Designing a nanobody against a phage tail protein

The target is a phage tail protein from Bacillaceae, or possibly one domain of it. The site is a set of helices and neighboring loops that mixes hydrophobic, polar and charged side chains.

Target sequence: MSKLRETILNIKDIKIEKVFVPEWNVEVEVRGLSGAARNRILSKAIDNKGNINFDAMYPDLIVASLFDPELNEPIFKPEVRDAINAKSGKALERISRVAMKLSGLDDGQIDEKVKN

The binder is a 116-residue nanobody with this starting sequence: QVQLVESGGGLVQPGGRLRLSCAASGFTGTIVAFQWYRQSPGTERELVAAIFSKDGATDYGDSVKGRFTISRDNAKTTVYLEMNSLKPEDTATYYCSAFHSMQIYWGRGTQVTVSS

The predicted pose of the binder on its target:
Amino acid sequence: MSKLRETILNIKDIKIEKVFVPEWNVEVEVRGLSGAARNRILSKAIDNKGNINFDAMYPDLIVASLFDPELNEPIFKPEVRDAINAKSGKALERISRVAMKLSGLDDGQIDEKVKN
Amino acid sequence: QVQLVESGGGLVQPGGRLRLSCAASGFTGTIVAFQWYRQSPGTERELVAAIFSKDGATDYGDSVKGRFTISRDNAKTTVYLEMNSLKPEDTATYYCSAFHSMQIYWGRGTQVTVSS
Repeated sequence: MSKLRETILNIKDIKIEKVFVPEWNVEVEVRGLSGAARNRILSKAIDNKGNINFDAMYPDLIVASLFDPELNEPIFKPEVRDAINAKSGKALERISRVAMKLSGLDDGQIDEKVKN
Repeated sequence: QVQLVESGGGLVQPGGRLRLSCAASGFTGTIVAFQWYRQSPGTERELVAAIFSKDGATDYGDSVKGRFTISRDNAKTTVYLEMNSLKPEDTATYYCSAFHSMQIYWGRGTQVTVSS
């Protein structure tokens, strides 16, 4: 049995970042999405004019990417996406940009915008 | 002036093959992902394939998995879709898209018709 095959198949290659959300006074774990999940969320966010609607995209990102760091389980189920949309837009955008970064969907500017 | 130009469409018999090309020009910085979409009259736009720049990962719609292959050239300015074992159901206008700087850009589309 190939030792290398077993090692690769068992490796978790999903990136993870812990994020404190001041608006909610909690720490969450943001996990990068799989390739299929990236595609589905991005393609679903495209509106009828061919543009990306980020207000539609962010709840899907959050449901898919947010985990409880102590319980190691998803914080939200898909059924609550409308309730998520009612939360702080600043918090939703901050979390979603981290999820996009970890999923390879950003152009690298999120972390490099260390500015005033 | 960003531009995506598709080519390679045409009329082909069932079981045939085609290779679509999408040439990207005018982009500055990293194009995060290239995608192929297709749309037939009276249907919604369907994701066909995607390739992501940061990890080179690919993904496919269920209806084309195993028959279509997305790839990029060495200069990373042209994206291809190799279509094998074509079926009448693959008849559609095929669009190339690029996700760049938090926006999605579209080509004009190229027609693929699979008919005896």

Numbering runs sequentially along each chain, with no antibody scheme. All structures and changes in binding here come from computation, and none is measured. Each variant is built on and compared with the template, the best design so far. Mutations are always in the binder.

We begin with D55→S and D59→E in CDR2. D55 forms a salt bridge with target R38, and D59 rests against target A36 and N39. This variant is thought to be far less able to bind, and the starting design remains the template. The model finds no reliable placement for it. Serine gives up the charge pair and glutamate lengthens a side chain already in contact, so either could be responsible.

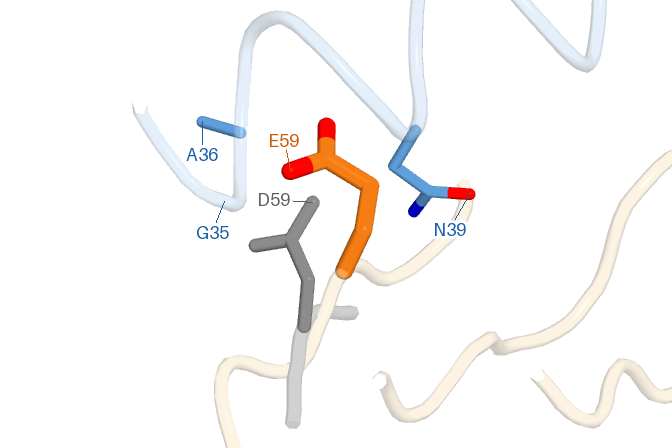
D59→E near target G35, A36 and N39, with the old side chain gray, the new one orange and target residues blue. Here and below, any dashes link polar atoms that lie close in one sampled model; the text counts only contacts that most of the models share.

In CDR1, consider T30→R with V32→A. T30 has no steady contact, while V32 touches target L105 and D107. The modeled complex suggests that the pair tightens binding, and it becomes the template. R30 makes a salt bridge with target D106, hydrogen bonds to the backbone of D106 and D107, and lies against D107. A32 keeps the L105 contact. A long cation plausibly suits this acidic loop, though the smaller alanine may also help.

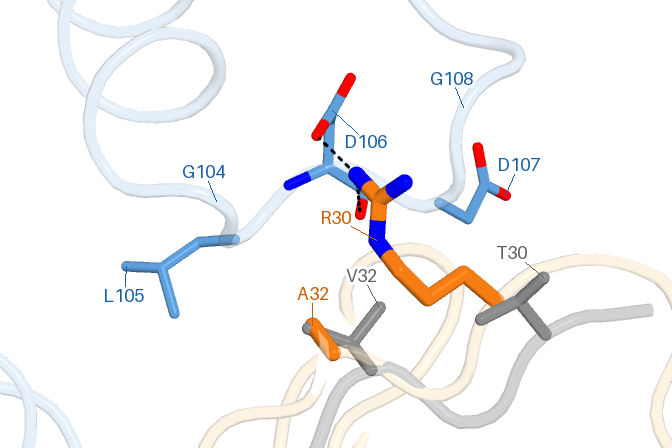
T30→R and V32→A beside the target stretch from G104 to G108.

The next variant combines K54→W in CDR2 with S101→Q in CDR3. K54 touches target G104, and S101 hydrogen bonds to target D107. The predicted interaction suffers, so neither is kept. W54 still touches G104, but Q101 trades the hydrogen bond for contact with target I110. Binder L47 gains contact with target S43, while R30 loses its salt bridge and backbone bonds. Either larger side chain may disturb the fit along the acidic loop.

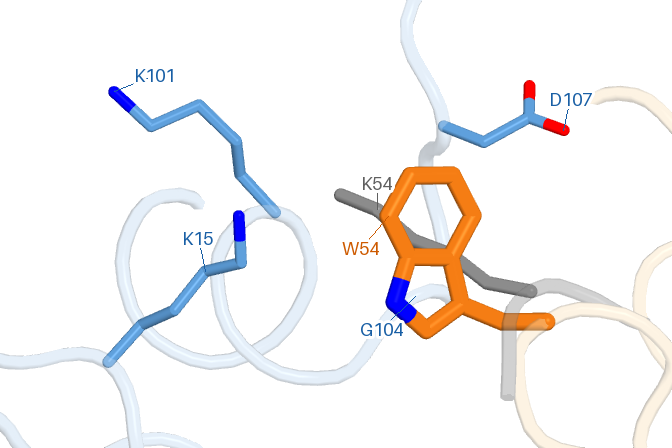
K54→W with target K15, K101, G104 and D107.

F52→Y adds a hydroxyl to a CDR2 ring that sits against target R38, N39 and L105. Introducing it lowers the predicted affinity, and the template stands. Y52 keeps those contacts and hydrogen bonds to N39, but binder Q35 loses its own bond to N39. In this setting, the hydroxyl may merely replace an existing partner.

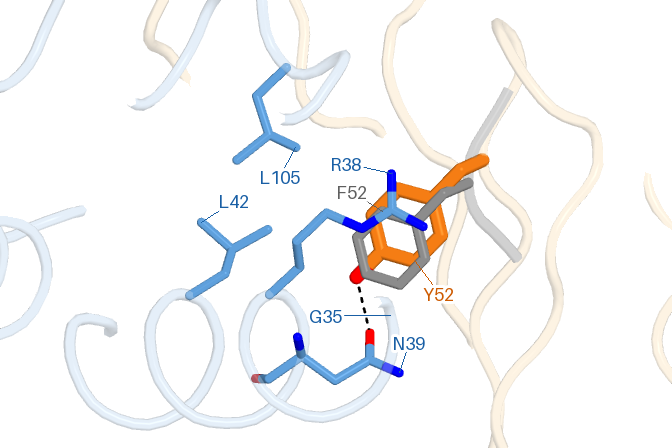
F52→Y among target R38, N39, L42 and L105.

R30→K changes the cation that holds target D106 and D107. Against the template, the predicted advantage goes to the template. K30 only grazes D107, and the salt bridge and hydrogen bonds are gone. Charge alone seems insufficient, perhaps because arginine's guanidinium reaches farther and offers more hydrogen bond donors.

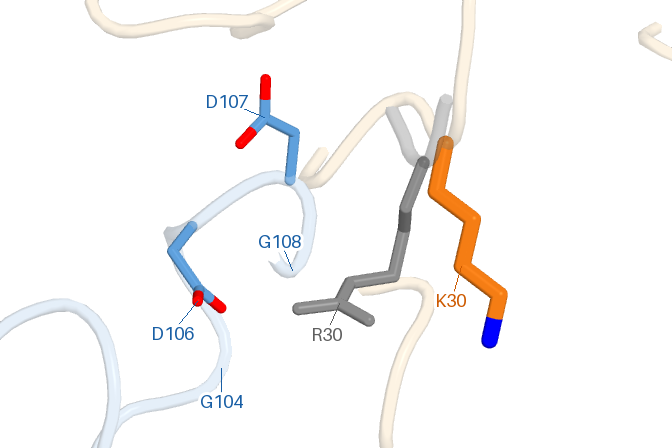
R30→K near target D106 and D107.

Now look at A32→S with F52→N. Both old residues touch target L105, and F52 also meets target R38 and N39. The prediction is sharply reduced binding, and the pair is dropped. No dependable pose emerges. Both mutations put polar groups beside a leucine, probably a poor match, but their effects cannot be separated.

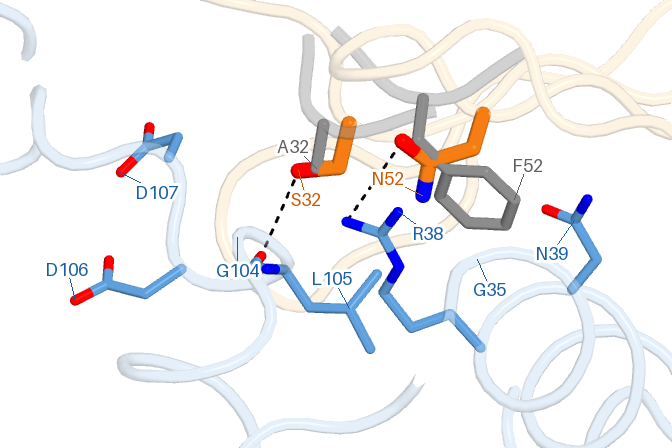
F52→N and A32→S around target R38, N39 and L105.

Another variant pairs F52→N with I104→A. The ring covers target R38, N39 and L105, and I104 in CDR3 lies against target I46, N51 and I52. This binder is thought to be much less able to bind, so the template is unchanged. Its position on the target is uncertain. Hydrophobic surface is removed in two places, and either loss could matter.

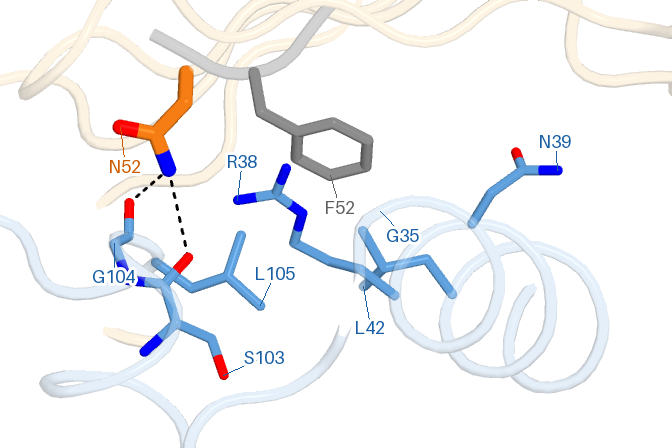
F52→N with target R38, N39, L42 and L105.

Next, F52→Y accompanies S101→R, changing the ring beside target N39 and the serine bonded to target D107. The modeled complex suggests looser binding, and the variant is set aside. Y52 hydrogen bonds to both the side chain and backbone of N39, R101 forms a salt bridge with D107, and binder Q35 again loses N39. Since tyrosine alone is also unfavorable on this template, the effect of arginine is unclear. New polar contacts do not guarantee a gain.

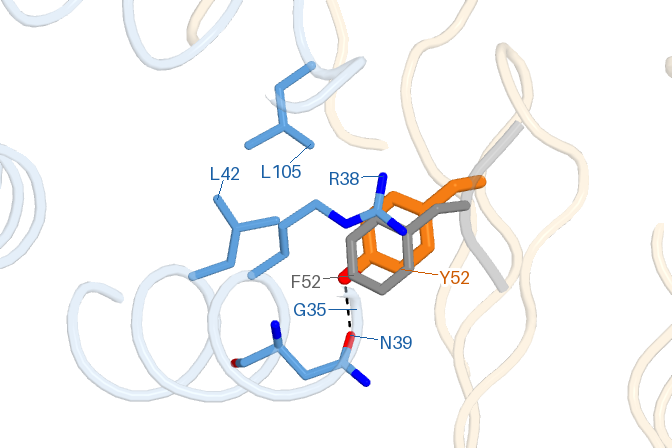
F52→Y beside target G35, R38, N39 and L105.

F99→H alters a CDR3 residue nestled among target L42, I52, M100 and L105. The computed interaction suffers badly, and F99 stays. The variant has no trustworthy pose. Histidine is aromatic but smaller and more polar, so it probably fills this hydrophobic patch poorly and costs more to strip of water.

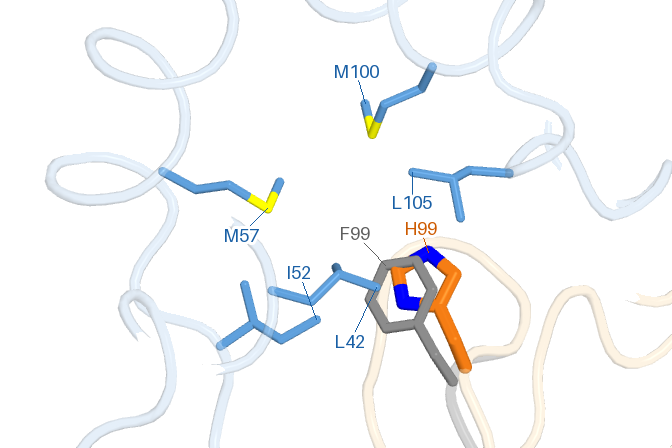
F99→H among target L42, I52, M100 and L105.

Also in CDR3, M102→K replaces a methionine lying against target F54, Y58 and M100. Introducing lysine raises the predicted affinity, and this variant becomes the template. K102 retains contact with F54 and hydrogen bonds to Y58. The position seems to suit a flexible carbon chain with a polar tip, and nearby target E93 may favor the positive charge.

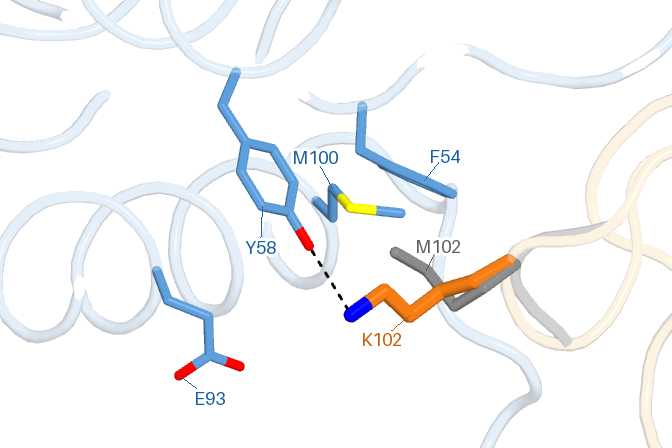
M102→K with target F54, Y58, E93 and M100.

Take F52→M with K102→I. F52 touches target G35, R38, N39 and L105, while K102 engages target F54 and Y58. In predicted binding, the template wins by a wide margin. M52 keeps all but G35, and I102 touches F54 and target M100 without bonding to Y58. Elsewhere, binder Q35, R45 and K54 lose their contacts with target N39, D47 and G104, respectively. Such scattered losses suggest that the whole binder sits less well, through either mutation or both.

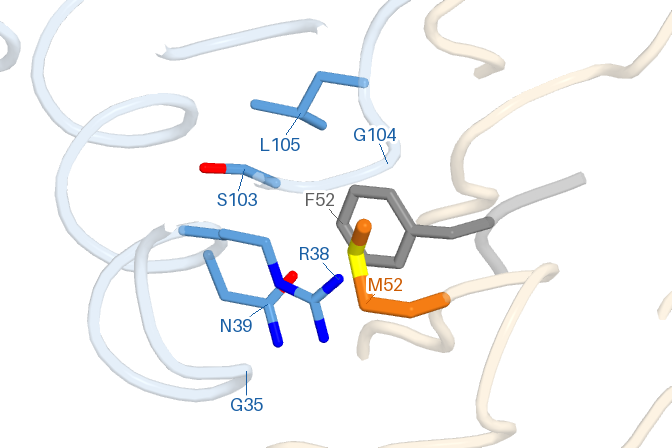
F52→M near target R38, N39 and L105.

D59→L replaces an aspartate that touches target A36 and N39 and, in this template, hydrogen bonds to N39. The prediction is reduced binding, so leucine is not adopted. L59 only leans on N39, and binder Q35 loses its bond there too. Binder Y37 exchanges packing against target S43 and I46 for a hydrogen bond to S43. The likely cost is leaving the N39 amide short of polar partners.

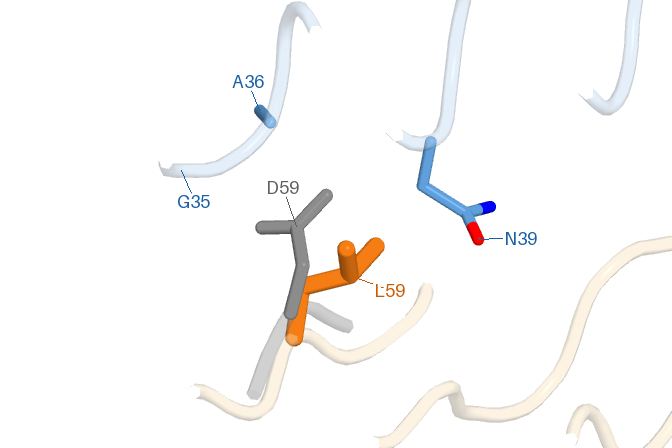
D59→L beside target G35, A36 and N39.

F99→N puts a small amide in place of the ring contacting target L42, I52, M100 and L105. The variant is thought to be far less able to bind and is discarded. The model cannot place it with confidence. As with histidine, a smaller, polar residue probably leaves the hydrophobic patch poorly covered.

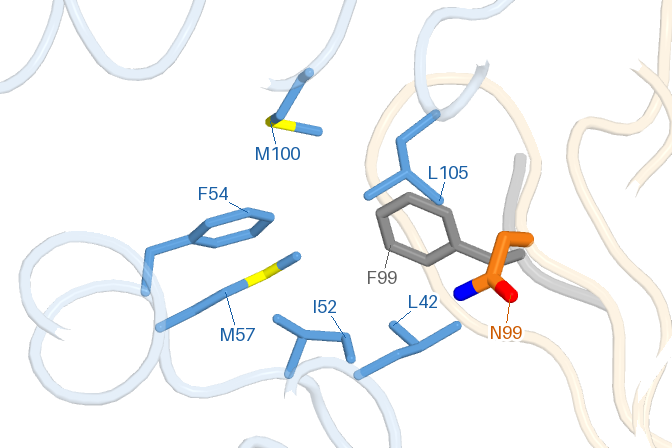
F99→N, laid onto the earlier design's pose, among target L42, I52, M100 and L105.

K102→F substitutes a ring for the lysine touching target F54 and bonded to Y58. The modeled complex suggests that it loosens binding, and lysine stays. F102 lies against target R97 and M100 instead, while binder F99 loses contact with M100. The rigid ring cannot supply the hydrogen bond and may crowd its neighbor.

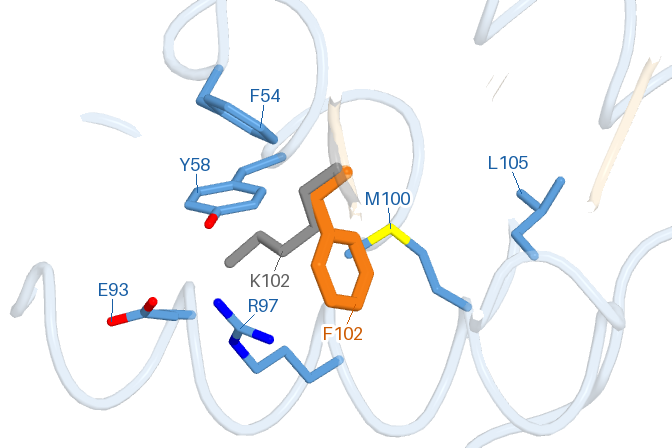
K102→F with target F54, Y58, R97 and M100.

S101→E changes the serine that hydrogen bonds to target D107. The interaction is expected to suffer, and the template is retained. E101 touches D107 without that bond, and binder R30 loses its backbone bonds to the loop and its packing against D107. Repulsion between the acids is plausible. Length may matter too, since the Q101 variant also disturbs R30.

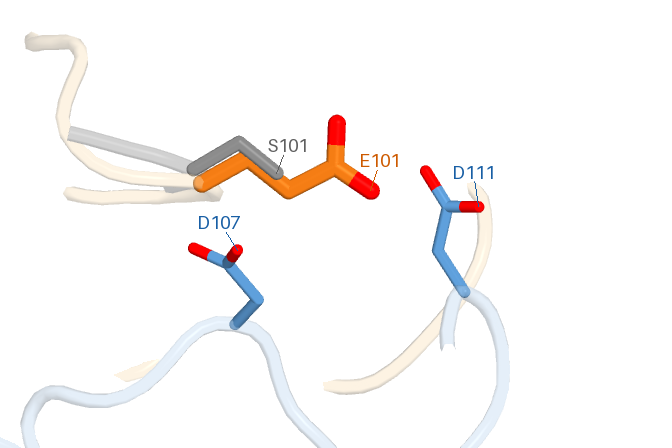
S101→E near target D107 and D111.

Consider R30→I with A57→G. R30 grips target D106 and D107, whereas A57 in CDR2 hardly reaches target R38. Introducing the pair lowers the predicted affinity, so neither carries forward. G57 remains marginal, and I30 just brushes D107. The missing arginine contacts are the likelier cause, in line with the lysine result, though glycine is not tested alone.

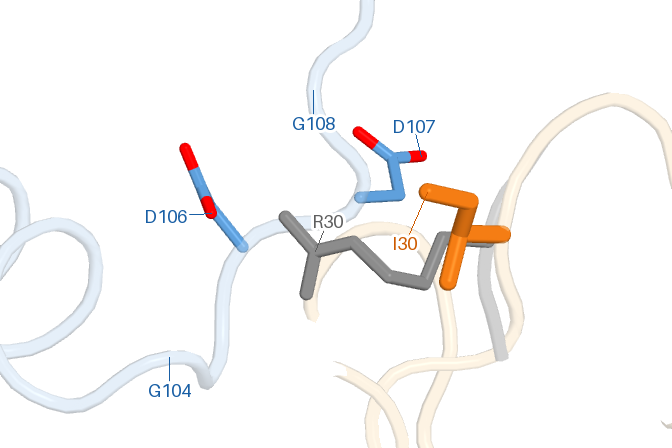
R30→I beside target G104, D106 and D107.

F52→Y now comes with D59→H. F52 covers target G35, R38, N39 and L105, and D59 touches target A36 and bonds to N39. Against the template, the predicted advantage goes to the variant, which becomes the new template. Both new side chains hydrogen bond to N39, and Y52 trades G35 for target L42. Binder Q35 loses its N39 bond, and binder Y37 and W106 lose contact with target S43 and I46, respectively. Tyrosine and histidine may complement each other around N39. However, histidine is not tested alone, and the earlier tyrosine variants lack K102, so the source of the gain is uncertain.

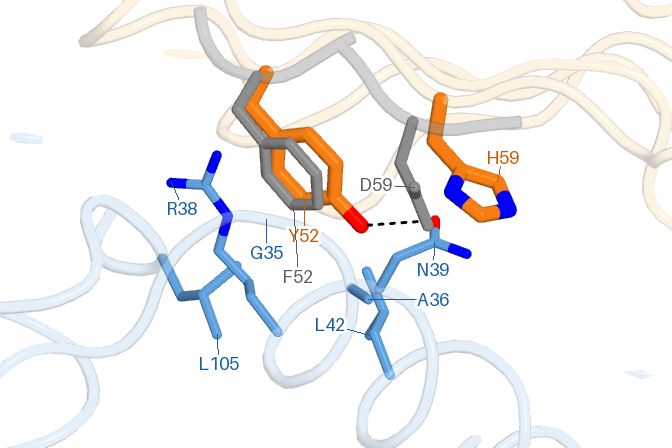
F52→Y and D59→H around target R38, N39, L42 and L105.

Turn to F99→G with K102→L. F99 contacts target L42, I52, M100 and L105. In this template, K102 touches target F54 and M100, bonds to Y58 and forms a salt bridge with E93, although it also sits near the like charge of R97. The prediction is greatly reduced binding, and both are rejected. No convincing pose is found. Glycine presumably uncovers the hydrophobic patch, and leucine cannot make lysine's polar contacts.

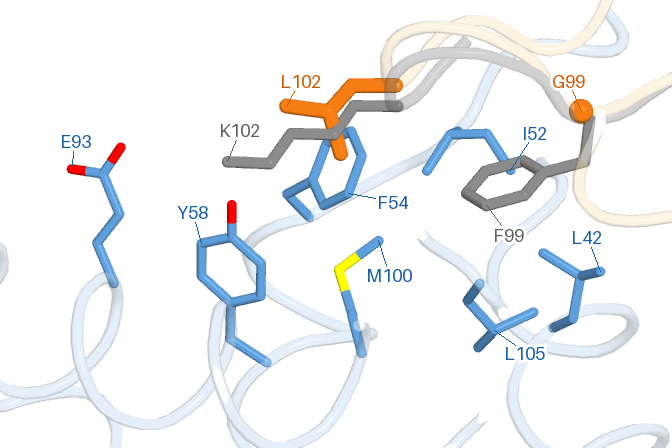
K102→L and F99→G, laid onto the earlier design's pose, with target L42, I52, F54, Y58 and E93.

R30→V with I104→K changes the arginine holding target D106 and D107 and the isoleucine against target I46, N51 and I52. This variant is thought to be much less able to bind, and the template holds. Its placement is again unresolved. Valine cannot form the salt bridge, and lysine brings charge to a largely hydrophobic spot, so both may contribute.

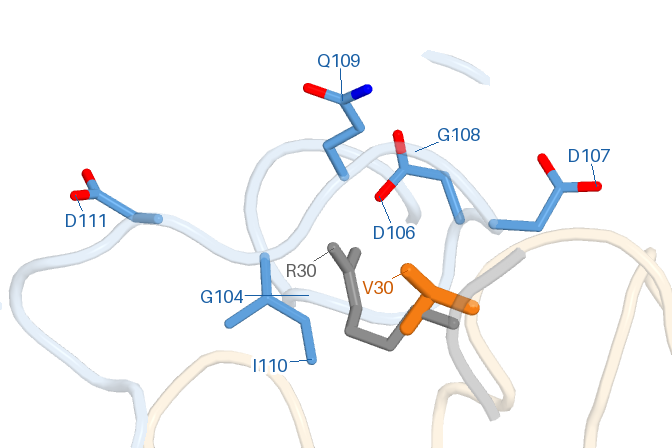
R30→V along the target stretch from G104 to D111.

The best design overall carries T30→R, V32→A, F52→Y, D59→H and M102→K. It is predicted to bind far better than the starting design, with a confidently modeled interface.

Final sequence: QVQLVESGGGLVQPGGRLRLSCAASGFTGRIAAFQWYRQSPGTERELVAAIYSKDGATHYGDSVKGRFTISRDNAKTTVYLEMNSLKPEDTATYYCSAFHSKQIYWGRGTQVTVSS

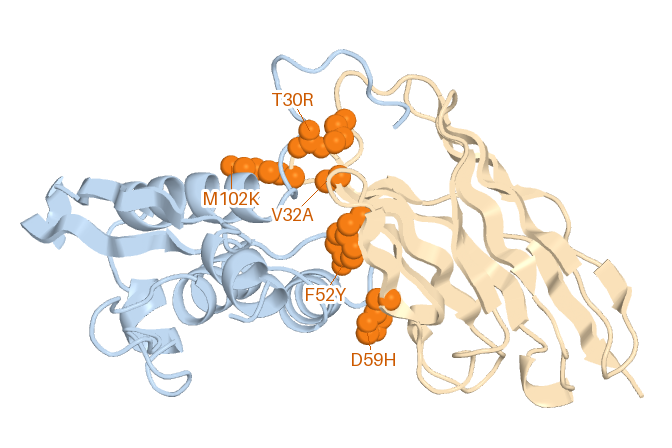
The final complex, with the target pale blue, the binder pale orange and the side chains that differ from the start as orange spheres.

What does this target want from a binder? The predictions favor a large hydrophobic ring, F99, over target L42, I52, M100 and L105. Beside that patch, they favor R30 for target D106 and D107, a small hydrogen bond donor such as S101 for D107, and the flexible, charged K102 for target F54, Y58 and E93. Around target N39, they favor an aromatic residue at binder position 52 and a hydrogen bonding one at 59, with Y52 preferred only in the design that also has H59 and K102.

The best design also has A32 against target L105, D55 paired with target R38, and I104 against target I46 and I52, though these positions are only changed alongside others. Its framework residues Y37, R45 and W106 meet target I46, D47 and G50, respectively. The predictions argue against small or polar residues at binder position 99, replacing R30 even with lysine, an acid at 101, and purely hydrophobic side chains at 59 or 102.